A large, flat aromatic side chain sits out on the surface of this target: a tryptophan, in a loop beside a helix rich in leucine. Much of what follows turns on how a small binder settles around it. The target is monoacylglycerol lipase from Pseudomonadota, an enzyme that cuts fatty acids from monoacylglycerols.

Target sequence: MKAPAVSDSDKPVVSDSDKNVPQAREATLPNGVFYRHWPAVGEPRAVLLLAHGLGEHSGRYQAFAEYVCARGYALVAPDHVGHGRSPGHRAHIAGFSDFLGPLLQLRATIAGWYPGRPCFLVGHSLGGLIAARLLLQVQGQFAGAVLSAAALQVPEPPAPALLWLNRLLSRLWPTLGLLQLDASQVSRDRSVVSAYEADPLVHHGKVSARLVAEMFAAMAQVNQRCGELTLPLLLMHGESDVMTAPAGSSALCAEVASTDKTLHLYPGLYHEIFNEPEREQVLGDLCTWLQARC

Starting binder, 88 residues: MEEKIVNAKNLDELKEKSKDFIREYFGDEDLEVELVMFKKEFIDFDEDEGILKIPILFRANGELFFVAAKYDYNDDDPDEATLRLFKA

That tryptophan is the target's W173. Around it lie the greasy helix residues L162, W164, L165, L168, L169 and L172, then L176 and L178, with polar H89, R90 and K206 at the edge. In the starting model the binder's K53, P55, F66, A68 and K70 all pack against W173. Its L57 and L64 cover W164, F86 meets L172, and F42 reaches L162, L165 and L178. At the polar edge, the backbones of E41 and I43 hydrogen-bond to K206.

Structures and outcomes alike are computed, not measured: each verdict on binding reflects how a structure prediction model rates the interface. The best binder so far is called the incumbent, and each mutant is compared with it. Try to guess before reading each answer.

Weaker or stronger: the binder with K53E + A68Y + F86E?

Prediction: Weaker, by a wide margin, so the starting design stays the incumbent. In it, K53 packs on the target's W173 and L176, A68 on W173, and F86 on L172. The mutant has no reliable pose, so its new contacts can't be read. A likely factor is F86E, which sets a negative charge against a leucine, but the three swaps aren't separated.

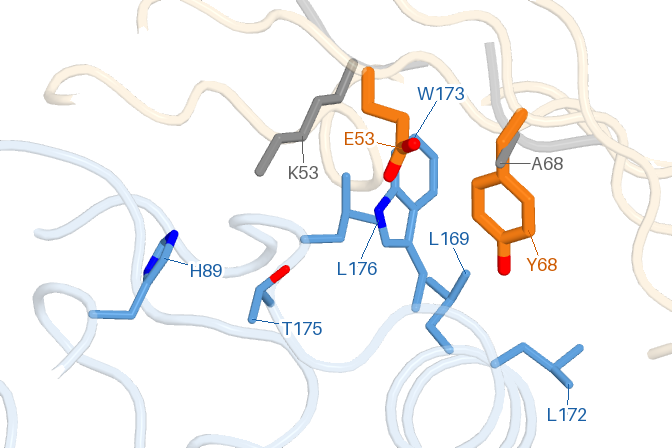
K53E and A68Y laid onto the earlier design's pose near the target's W173, L176 and L172, with old side chains gray, new ones orange and target residues blue. In every panel, a dashed line is a polar contact in that particular model; the text counts only contacts that most of the models share.

If I54M + A68F were made, would binding to the target suffer?

Prediction: Yes, binding would suffer. The incumbent's I54 only grazes the target's W173, while A68 lies snugly against it. Neither new side chain can be placed with confidence. Perhaps a phenylalanine is simply too big for the space that alanine fills beside W173, though I54M may share the blame.

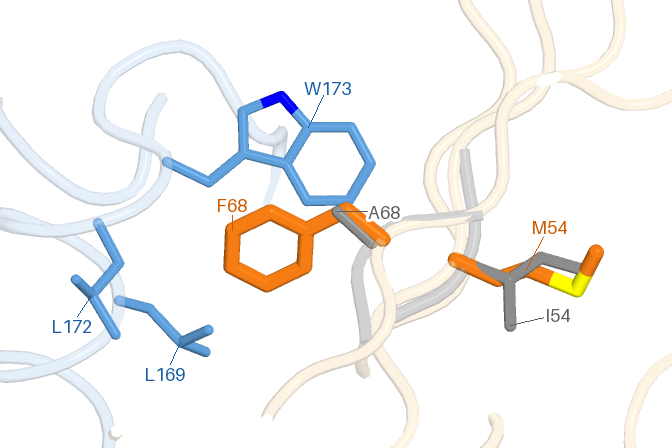
A68F and I54M, with the target's L169, L172 and W173.

May I ask you to tell me whether the Y73K + R84F variant binds the target less or more avidly than the incumbent?

Prediction: Less avidly, and by a lot. Yet neither Y73 nor R84 has a lasting contact with the target, and the mutant's own pose is too uncertain to interpret. The contacts therefore don't explain the loss. It is a useful reminder that a residue away from the interface can still matter.

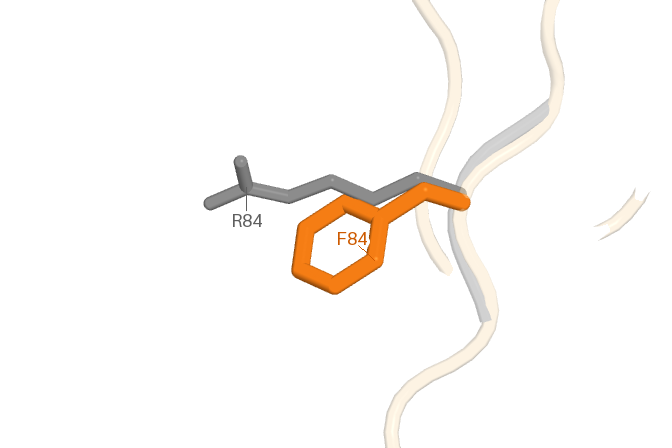
R84F laid onto the earlier design's pose, where no target residue is close enough to be drawn.

Is F65Y + K70E expected to increase the affinity of the binder for the target?

Prediction: Yes, an increase is expected, and this mutant becomes the incumbent, carrying both swaps forward. Residue 65 has no steady contact with the target before or after. At 70, glutamate packs on the target's W173 just as lysine did, despite the reversed charge. Elsewhere, the binder's D46 gains a hydrogen bond to H89. Whether that bond accounts for the gain, the contacts alone can't say.

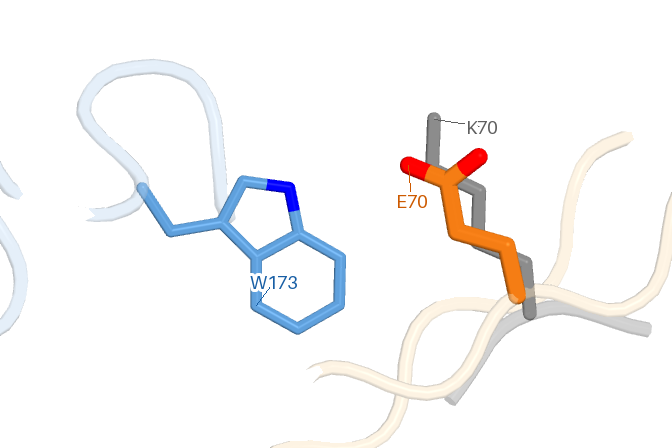
K70E beside the target's W173.

Weaker or stronger: the binder with K39N + E41D?

Prediction: Neither; it scores about level, and the incumbent stays. K39 has no steady contact with the target, and neither does N39. Residue 41 holds the target's K206 through its backbone, and D41 keeps that bond, plausibly because the swap changes only the side chain and preserves its charge. The D46 bond to H89 disappears, with no clear cost overall.

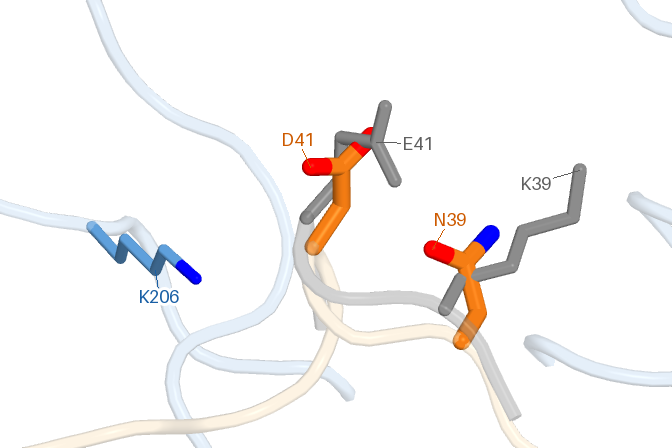
E41D and K39N, with the target's K206.

If M37L + D46F + L57F were made, would binding to the target suffer?

Prediction: No, it would hold about steady, and the incumbent is kept. The contacts are reshuffled. L37 only brushes the target's L165, where M37 packed firmly. F46 gives up the bond to H89 and packs on H203 and G205 instead. F57 packs on L165 and L168, where L57 lightly touched W164 and L168. K53 gains hydrogen bonds to T175, while F42 loses L178. Gains and losses may roughly cancel.

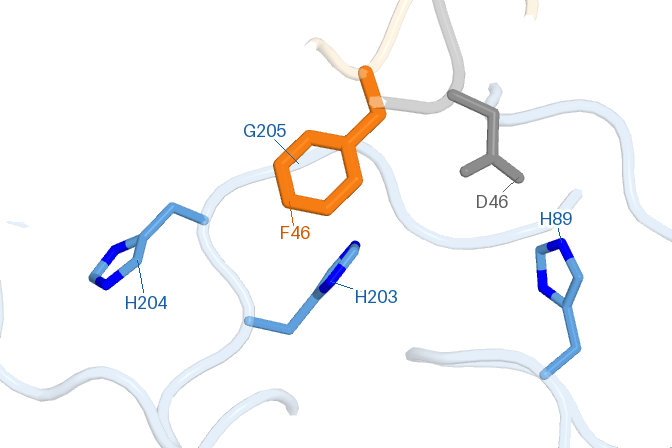
D46F among the target's H89, H203, H204 and G205.

May I ask you to tell me whether the E41D + D44E variant binds the target less or more avidly than the incumbent?

Prediction: Less avidly, by a large margin; the incumbent remains. Its D44 packs on the target's L176 and G177, and its side chain hydrogen-bonds to the backbone of G177. No dependable pose shows what E44 does instead. Since E41D also sat in a mutant that held level, D44E is the likelier culprit: glutamate keeps the charge but is longer, and may not fit the same spot.

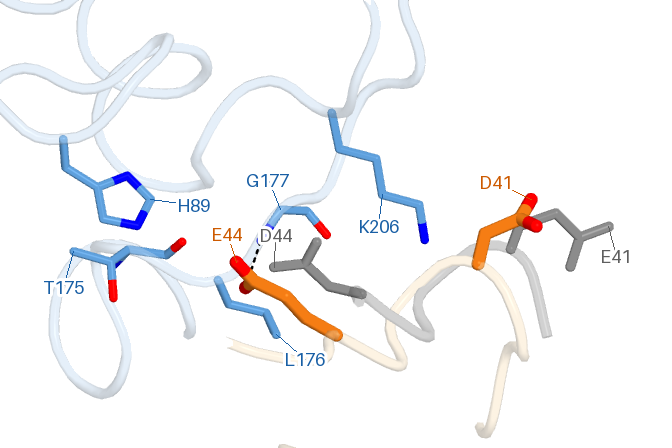
D44E and E41D, with the target's H89, T175, L176, G177 and K206.

Is A68M + A69K expected to increase the affinity of the binder for the target?

Prediction: No; a large decrease is expected, and the incumbent stands. A68 packs on the target's W173, and A69 just skims it. Both swaps put a much longer side chain where a small one sat, and crowding is a reasonable guess. The model doesn't commit to a pose, though, and the two swaps can't be told apart.

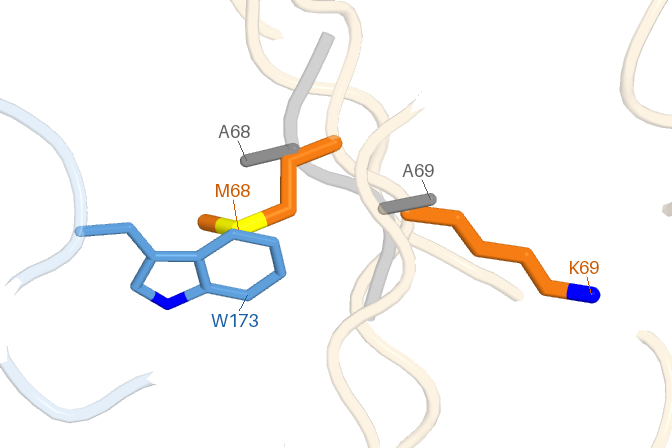
A68M and A69K laid onto the earlier design's pose beside the target's W173.

Weaker or stronger: the binder with I43A + L64M + A69K?

Prediction: Weaker, again by far, with no change of incumbent. I43 bonds to the target's K206 through its backbone, L64 packs on W164, and A69 touches W173 lightly. None of these can be traced in the mutant, whose pose is unreliable. A69K appears in both of these heavy losses, so a long charged side chain there is a fair suspect, but it is never tested alone.

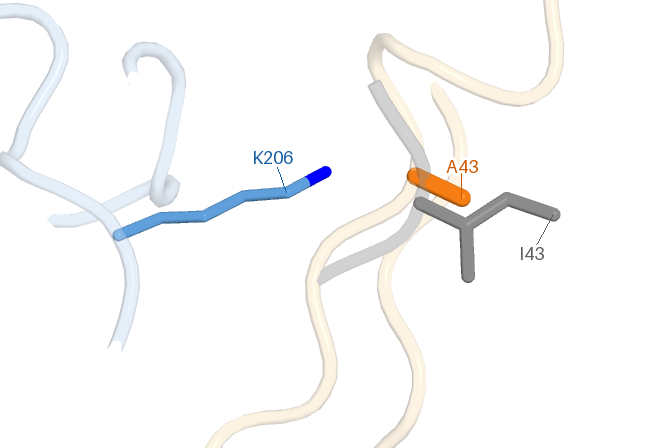
I43A near the target's K206.

If P55S + L64I + A88V were made, would binding to the target suffer?

Prediction: Yes, binding would suffer badly, and the incumbent holds its place. There, P55 packs on the target's W173 and L176, L64 on W164, and A88 on L168. The mutant yields no trustworthy placement for any of the three. P55S may hurt by putting a small polar group against a greasy surface, but the other two swaps could contribute as well.

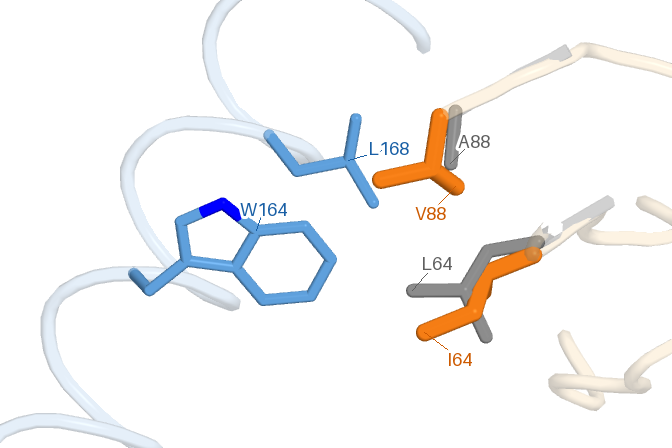
A88V and L64I laid onto the earlier design's pose, with the target's W164 and L168.

May I ask you to tell me whether the F42G + L57V variant binds the target less or more avidly than the incumbent?

Prediction: Less avidly, to a large degree, so neither swap is kept. F42 fills the space among the target's L162, L165 and L178, and L57 lightly touches W164 and L168. Glycine has no side chain to offer those leucines, which probably costs a good deal of greasy contact. L57V also trims some bulk, and its share is unknown because the pose is unclear.

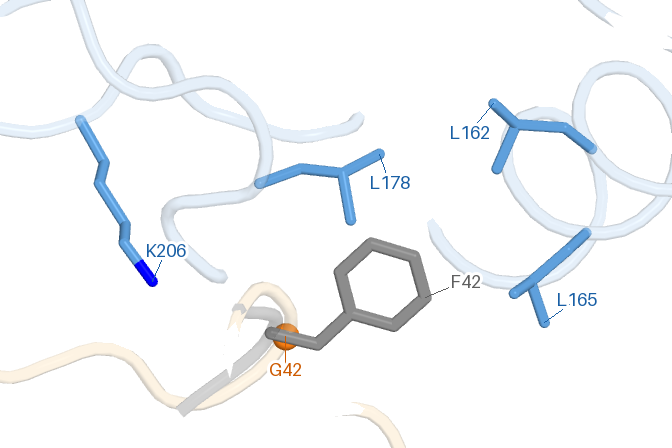
F42G laid onto the earlier design's pose, with the target's L162, L165, L178 and K206.

Is I54V + F86Y expected to increase the affinity of the binder for the target?

Prediction: No; essentially no change is expected, and the incumbent stays. V54 grazes the target's W173 as I54 did, and Y86 packs on L172 as F86 did. K53 picks up a hydrogen bond to T175, without a visible benefit overall. Tyrosine probably passes at 86 because it keeps the aromatic ring, whereas the glutamate in the earlier losing mutant did not.

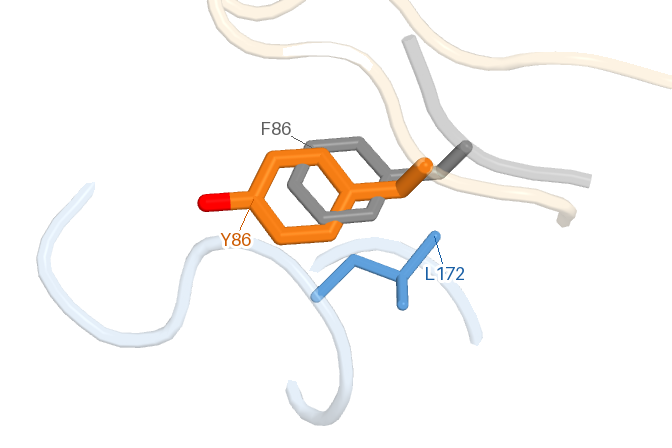
F86Y beside the target's L172.

Weaker or stronger: the binder with E41D + I54M + F66L?

Prediction: Stronger, and all three swaps join the incumbent. D41 keeps the backbone bond to the target's K206, and M54 still only skims W173. L66 packs on L169 and L172 but gives up the contact F66 had with W173. The D46 bond to H89 is lost too. On paper the contacts shrink, so they don't explain the gain, and no single swap can claim it.

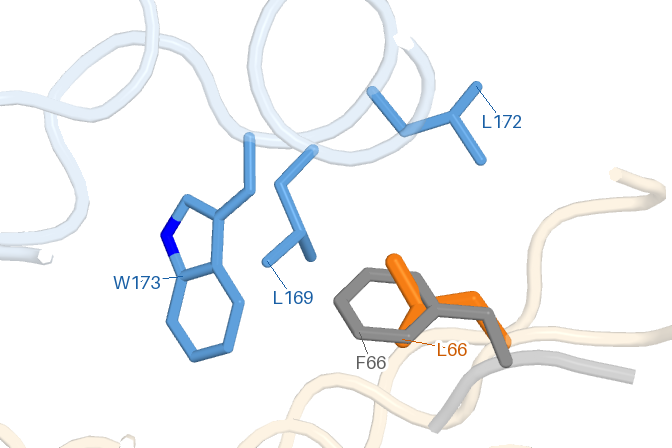
F66L, with the target's L169, L172 and W173.

If I56F + Y73K were made, would binding to the target suffer?

Prediction: No, binding would actually improve, and both swaps are carried into a new incumbent. Neither residue steadily touches the target, before or after. The visible changes lie elsewhere on the binder: D44 now also packs on K206, D46 regains its hydrogen bond to H89, and the side chain of D48 bonds to the backbone of R90. Attraction between acidic D44 and basic K206 may help, but how the two swaps bring this about is unclear.

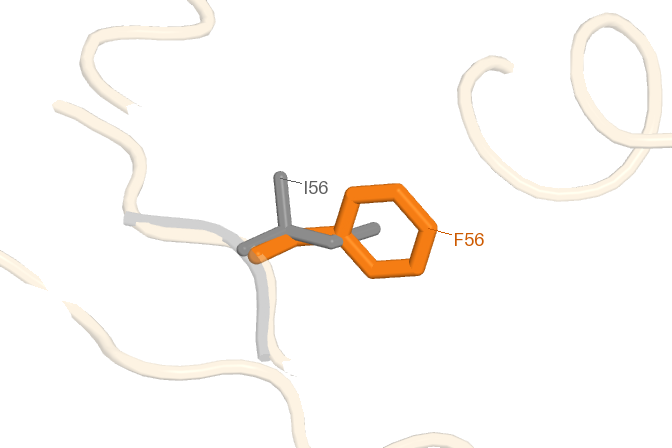
I56F, with no target residue close enough to be drawn.

This last incumbent is the best design overall, predicted to bind far better than the start. It carries E41D, I54M, I56F, F65Y, F66L, K70E and Y73K.

Final binder: MEEKIVNAKNLDELKEKSKDFIREYFGDEDLEVELVMFKKDFIDFDEDEGILKMPFLFRANGELYLVAAEYDKNDDDPDEATLRLFKA

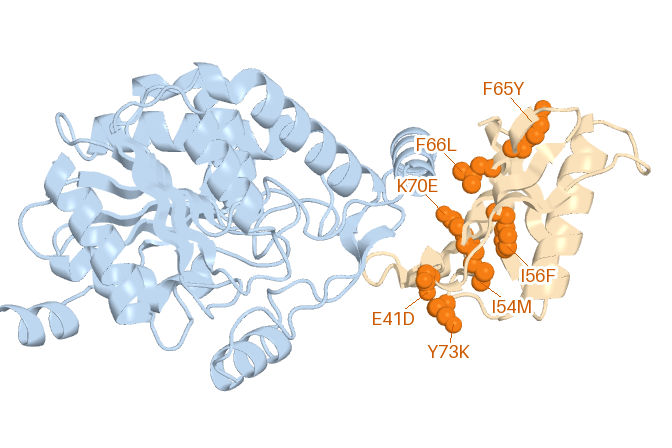
The whole final complex, with the target pale blue, the binder pale orange and the side chains that differ from the start shown as orange spheres.

So what does this target want from a binder? The predictions favor a greasy face with a choosy fit, edged with acid. Around the target's W173, they favor the small A68, flanked by P55 and the long K53. Every larger side chain tried at 68 came with a loss, though always alongside another swap. At 70, glutamate serves in place of lysine.

Along the leucine-rich helix, the binder's F42, L57, L64, L66 and F86 carry the contact. Position 42 seems to need real bulk, and 86 an aromatic ring, with tyrosine as good as phenylalanine. Position 66 accepts leucine. Both swaps tried at L64 sat in losing mutants, so leaving it alone is the cautious choice.

At the polar edge, near H89, R90 and K206, short acidic side chains suit the binder. D44 looks the least replaceable, since even glutamate there came with a heavy loss. D46 and D48 add hydrogen bonds in the final model, but the D46 bond came and went without tracking the outcome. Residues 41 and 43 hold K206 through their backbones, and aspartate does at 41.

What to avoid, as far as these predictions go, is a charge facing L172, bulk at 68, a lysine at 69, and the loss of F42's side chain. Residues that never touch the target deserve care too: Y73K appeared once in a heavy loss and once in a gain, so its partners, or the rest of the design, must matter.